The surface that the binder covered on its target, a peptidase M15A C-terminal domain-containing protein from Synergistaceae, consisted of histidine and aromatic side chains on strands and short helices, bordered by loops rich in arginine and glycine.

Target sequence: MGDLTKDFSRKEFRCRCGRKDCDAAPIDMKLVTALQALRDLIGVPIIINSAVRCVRHNRRVGGVRNSRHLEGIAADIYCPKLSPKEFAKFAAMIPEFDKGGIGLYDWGIHVDVRGRRARWDYRGR

Starting sequence of the 70-residue helical minibinder: GEEARLREELDNAMEAFEDQQDFPAAQARVARPLQEVGRRLYGDEAWRRYLRGRSPRETYRALRRLRAAA

Here is the predicted structure of the unmutated complex.
């Protein structure tokens, strides 16, 4: 049982900078709620590769100033039991992700709750 | 219009580059889309000067600079 929802805890979304004085934005609960709905839909674990980034960490990794990860509304996720393509299809069934960003990669997907539909596919062939 | 669509396309491609920092081979594959969008958005001269022949990371950095200057 997670401390945010049934299957998700705050620590899974935390910035990866490792600093005690990290000033990252709090995770947006619309994202967490959408992820829980996706988890319920697929019935198998979701692994979060990256979620919130603080400004310092975002700059160090070369991120853009307006990254959705800075706002705490985005996560890069994968599901070992599903292909990235299949995972993205399920993500699009969740209303907040359907209305938001979904990006498709060889190893997983990007999801966000930006409130404006965005789609991209950068898998190799 | 087309400029707004290209700006969105650039935003998505840059996000995709950032999302894949733990997966260098996958990250590198975004460089070509980044250069193509950059060329269409900023023109052939900017492409020749700042983007053509650059590594994936250099391409990303150049586009950050071009976007900030625009």
């Amino acid at each position: 049982m997670g401390d945010l929802t049934k299957d998700f805890s705050r620590k899974e979304f935390r910035c990866r900078c490792g600093r005690k004085d990290c000033d990252a934005a709090p995770i947006d609960m619309k994202l967490v709620t959408a992820l829980q709905a996706l988890r319920d839909l697929i019935g198998v674990p979701i692994i979060i590769n990256s979620a919130v980034r603080c400004v310092r960490h975002n700059r160090r990794v070369g991120g853009v100033r307006n990254s959705r990860h800075l706002e705490g509304i985005a996560a890069d996720i994968y599901c070992p039991k599903l292909s990235p393509k299949e995972f993205a299809k399920f993500a699009a069934m969740i209303p907040e992700f359907d209305k938001g960003g979904i990006g498709l990669y060889d190893w997983g997907i990007h999801v966000d709750v930006r409130g404006r539909r965005a789609r991209w596919d950068y898998r190799g062939r | 219009g087309e400029e707004a669509r290209l700006r969105e396309e650039l935003d998505n491609a840059m996000e995709a580059f950032e999302d894949q920092q733990d997966f260098p081979a996958a990250q590198a594959r975004v460089a070509r889309p980044l250069q193509e969008v950059g060329r269409r958005l900023y023109g052939d001269e900017a492409w020749r000067r700042y983007l053509r022949g650059r590594s994936p990371r250099e391409t990303y950095r150049a586009l950050r600079r071009l976007r900030a200057a625009a």

All structures and changes in binding were computed, not measured. Each trial was compared with the parent, the best design up to that point.

## Trial 1: Q21V

The first substitution, Q21V, was predicted to leave binding about the same. In the binder's loop, Q21 had rested against target V61, which the shorter valine only grazed. That contact apparently contributed little, and the starting design remained the parent.

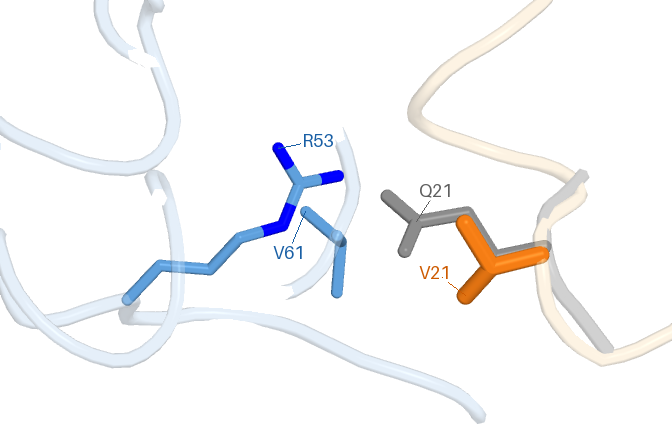
Q21V is shown near target R53 and V61, with the old side chain gray, the new one orange and target residues blue. These views use one predicted model apiece and draw its polar contacts as dashes; the description keeps to bonds found in a majority of the models.

## Trial 2: D19S

Against the parent, D19S was predicted to make a far poorer binder. From the binder's first helix, D19 had hydrogen-bonded to target H69, Y105 and H110, despite the like charge of target D76 nearby. The variant had no reliable docked structure, perhaps because serine could not span this polar cluster.

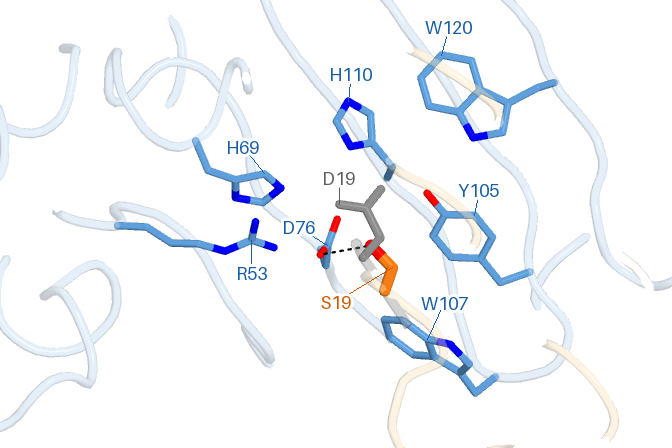
D19S is shown with target H69, D76, Y105 and H110.

## Trial 3: Q20W

The modelled interaction suffered badly with Q20W. Binder Q20 had lain against target Y105 and W107 and hydrogen-bonded to the latter. No dependable complex emerged, suggesting that a bulky indole could not replace a slender amide here.

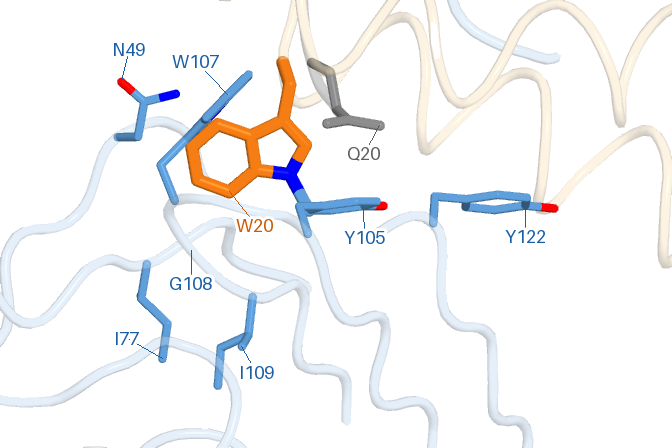
Q20W is shown with target Y105, W107 and Y122.

## Trial 4: M14D

The binder bearing M14D fell far below the parent in predicted binding. M14 had made no consistent target contact, so the contacts did not explain why the variant failed to dock convincingly. Aspartate, a poor helix former, may have unsettled the first helix.

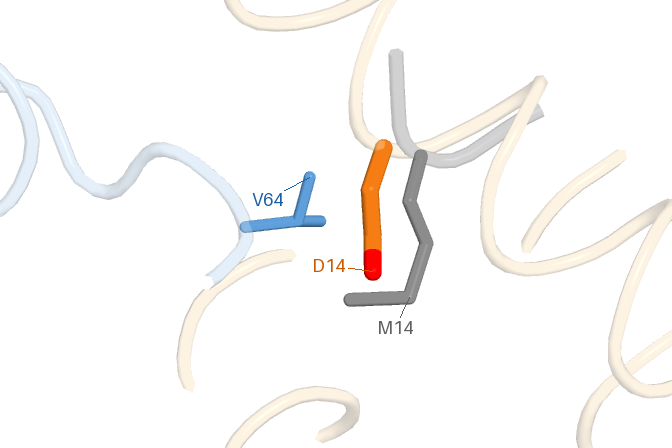
M14D is shown with target V64.

## Trial 5: D22T+Y60F

The pair D22T+Y60F gave a looser predicted binder. D22, in the binder's loop, had formed a salt bridge with target R16 and a hydrogen bond with N49; threonine merely brushed N49. In the binder's fourth helix, Y60 had lain on target V64, whereas phenylalanine lay on G62 and G63. The lost salt bridge was a plausible cause, though the substitutions were not separated.

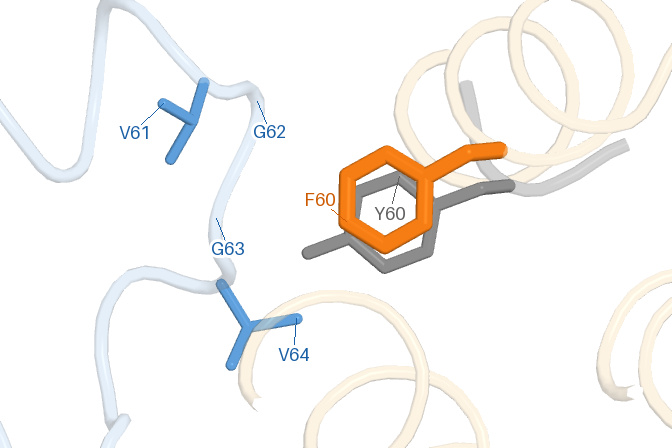
Y60F is shown with target G62, G63 and V64.

## Trial 6: F23W+R29K

In the model, F23W+R29K appeared to leave the binder worse at binding. Tryptophan packed against target W107 as phenylalanine had. Lysine, in the binder's second helix, kept arginine's salt bridge to target D106 and its contact with G124. These unchanged partners offered no explanation for the decline.

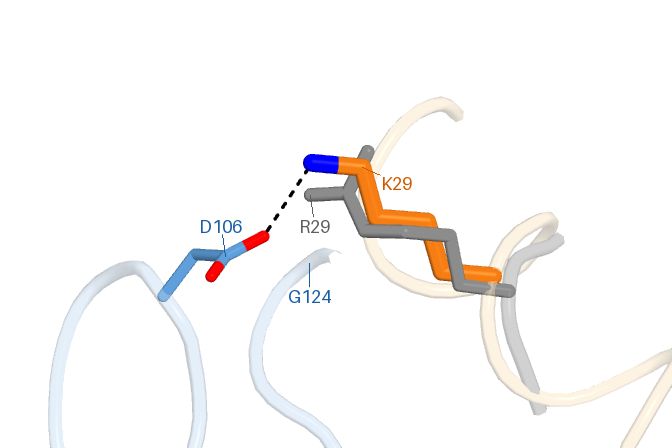
R29K is shown with target D106 and G124.

## Trial 7: R64S

The next substitution, R64S, was predicted to help binding. From the binder's fourth helix, R64 had only skimmed target G62, G63 and V64, and serine made no persistent contact. Removing a flexible, positive side chain near an arginine-rich surface may have eased repulsion. This variant became the parent.

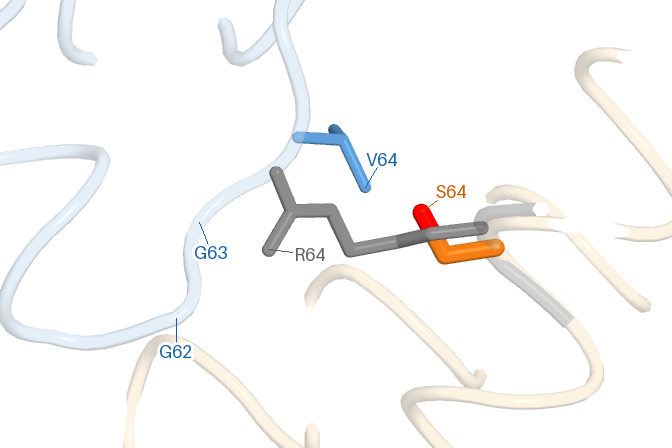
R64S is shown with target G62, G63 and V64.

## Trial 8: E18N

Compared with the new parent, E18N was expected to make a poorer binder. E18, in the binder's first helix, had packed against target G63 and V64 and hydrogen-bonded to the V64 backbone. Asparagine touched only G63, bonding to its backbone, while binder E15 gained a hydrogen bond to target S67. The exchange apparently did not repay the loss of glutamate's reach or charge.

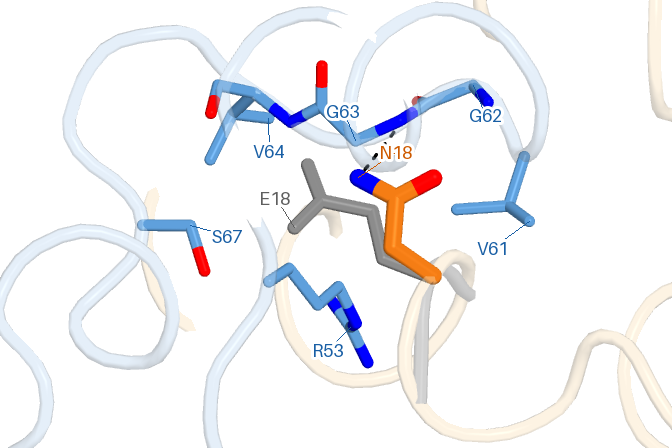
E18N is shown with target G63, V64 and S67.

## Trial 9: D22Q

The computed interaction suffered with D22Q. The salt bridge to target R16 and the hydrogen bond to N49 both disappeared, leaving a glancing contact with N49. A longer, neutral side chain seemed unable to stand in for the carboxylate.

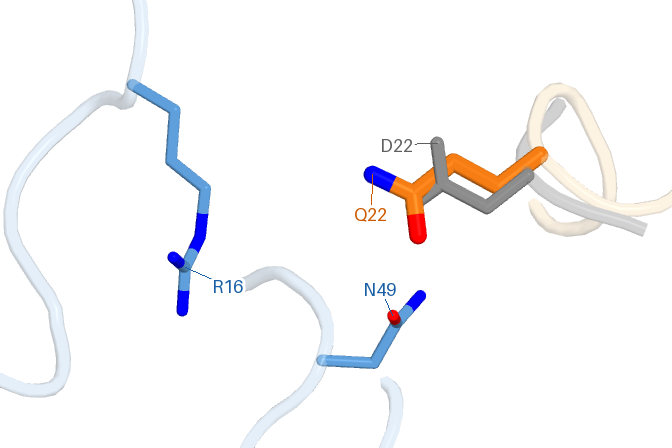
D22Q is shown with target R16 and N49.

## Trial 10: A16Y+Q20V

The binder bearing A16Y+Q20V was predicted to underperform the parent by a wide margin. Binder A16 had nestled against target Y105 and Y122, and Q20 had hydrogen-bonded to W107. Tyrosine may have crowded the rings, and valine could not supply that bond. With no trustworthy complex, their effects remained entangled.

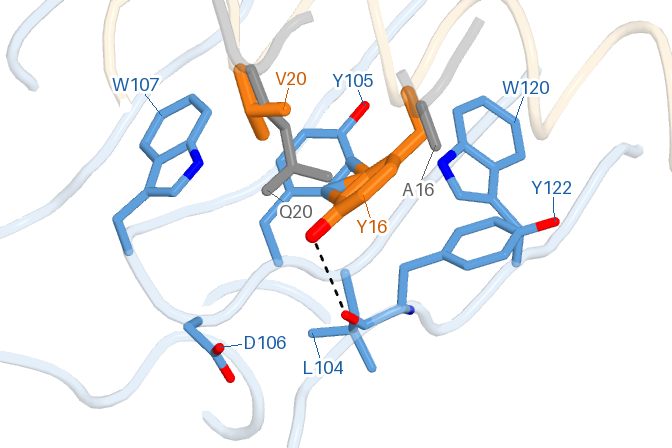
A16Y+Q20V is shown with target Y105, W107 and Y122.

## Trial 11: D22S

With D22S, the binder was modelled as looser than the parent. Serine lost the bonds to target R16 and N49 and scarcely reached the latter. Threonine, glutamine and serine had all shown this pattern, pointing to a need for negative charge.

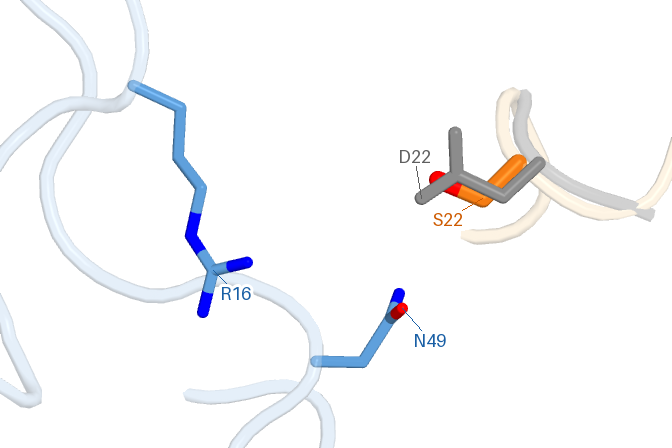
D22S is shown with target R16 and N49.

## Trial 12: R29N+R67A

In the model, R29N+R67A appeared to leave the binder far better at binding. Binder N29 traded arginine's salt bridge with target D106 for hydrogen bonds to D106 and the Y122 backbone, while still touching G124. Binder R67 had only grazed target V64, and alanine made no lasting contact.

Elsewhere, binder N12 gained a hydrogen bond to target R114, and binder E15 left target W120, packing against S67 and hydrogen-bonding to H69. A closer polar fit or reduced positive charge could have been responsible; neither substitution was tested alone. Both were carried forward in the new parent.

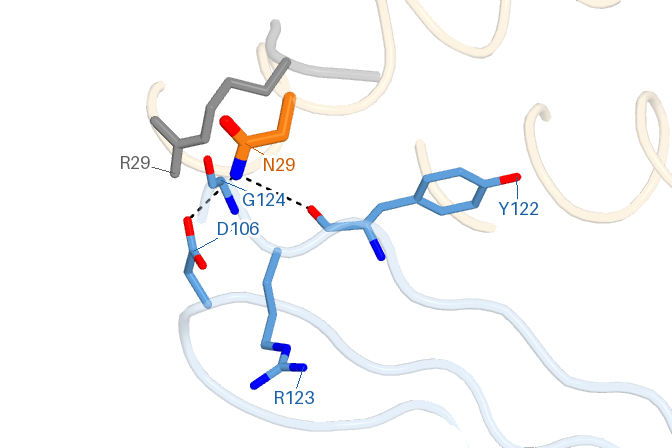
R29N is shown with target D106, Y122 and G124.

## Trial 13: D19L+N29R

The combination D19L+N29R was predicted to hurt binding severely. Leucine could not reproduce aspartate's hydrogen bonds to target H69, Y105 and H110, and restoring arginine removed the asparagine that had bonded to target D106 and Y122. No credible complex formed. Because earlier designs had docked with R29, leucine was the likelier cause.

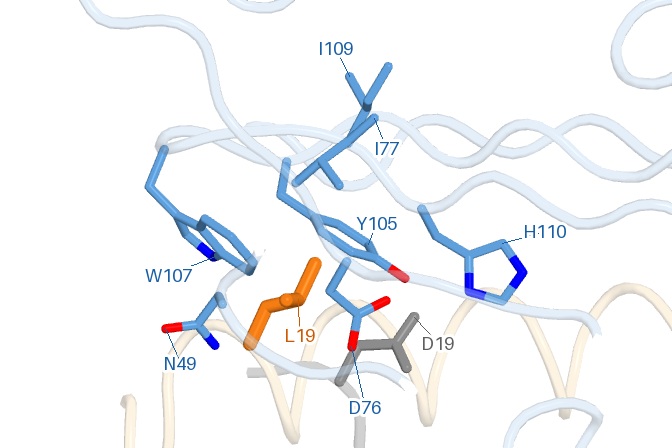
D19L, laid onto the earlier design's pose, is shown with target D76, Y105 and H110.

## Trial 14: D19L+Y60L

Against the parent, D19L+Y60L was predicted to make a far poorer binder. Besides the polar group at binder position 19, it removed Y60, which in this parent packed on target G62 and hydrogen-bonded to its backbone. Docking was again uncertain, consistent with a need for D19, although Y60L may have contributed.

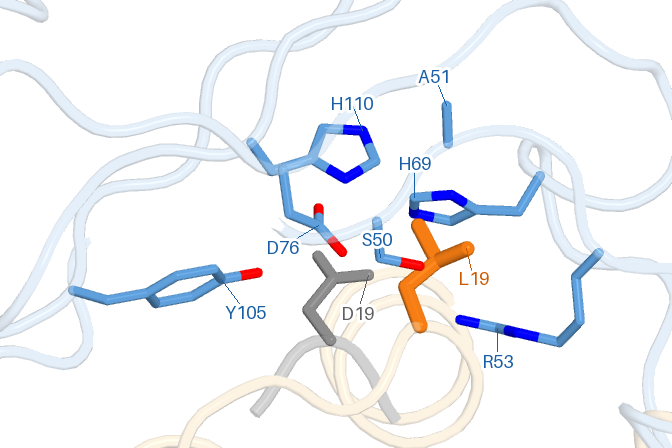
D19L, laid onto the earlier design's pose, is shown with target H69, D76, Y105 and H110.

## Trial 15: N12Y+Q20E

The modelled interaction deteriorated sharply with N12Y+Q20E. Binder N12 had hydrogen-bonded to target R114 and rested on W120, where tyrosine may have been too large. Glutamate kept the shape of Q20 but placed a charge against target Y105 and W107. No reliable structure emerged to distinguish these possibilities.

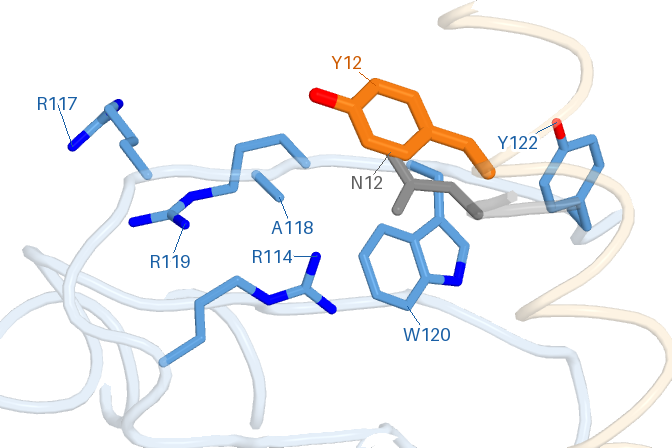
N12Y is shown with target R114, W120 and Y122.

## Trial 16: E8S+A26E

The binder bearing E8S+A26E trailed the parent greatly in predicted binding. Serine lost the salt bridge from the binder's first helix to target R116. In the second helix, A26 had just grazed target D106 and W107; glutamate packed on W107 but brought like charge close to D106.

Binder N12 also lost its bond to target R114, and binder E15 returned from target S67 and H69 to W120. A new hydrogen bond involving backbone, between binder E18 and target R53, apparently did not offset the lost attraction and added repulsion.

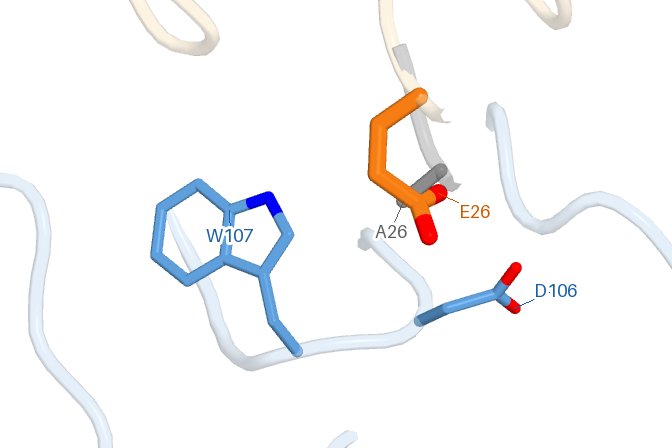
A26E is shown with target D106 and W107.

## The final design and what the target favored

The best design, from trial 12, carried R29N+R64S+R67A and was predicted to bind far better than the start.

Final sequence: GEEARLREELDNAMEAFEDQQDFPAAQANVARPLQEVGRRLYGDEAWRRYLRGRSPRETYRALSRLAAAA

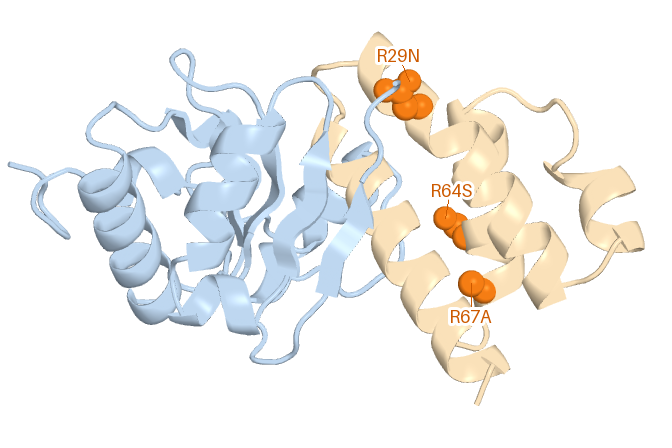
The final complex is shown with the target pale blue, the binder pale orange and the side chains that differ from the start as orange spheres.

The predictions favored a first helix that placed aspartate at binder position 19 among target H69, Y105 and H110. Beside it, small A16, neutral Q20 and aromatic F23 fitted the target's rings, as did V30 and P33 in the second helix. Binder N12, N29 and Y60 supplied surrounding hydrogen bonds, while position 21 tolerated valine.

Acidic side chains suited the target's arginines: in the final model, binder D22 paired with target R16, E8 with R116, E18 with R53, and D11, E15 and E18 with R65. Small neutral residues were preferred to arginine at binder position 64 and, together with N29, at 67.

The predictions argued against replacing D19 or Q20, neutralizing D22 or E18, and putting aspartate at binder position 14. Less certainly, because those substitutions came in pairs, they discouraged bulky rings at binder positions 12 and 16 and a negative charge facing target D106.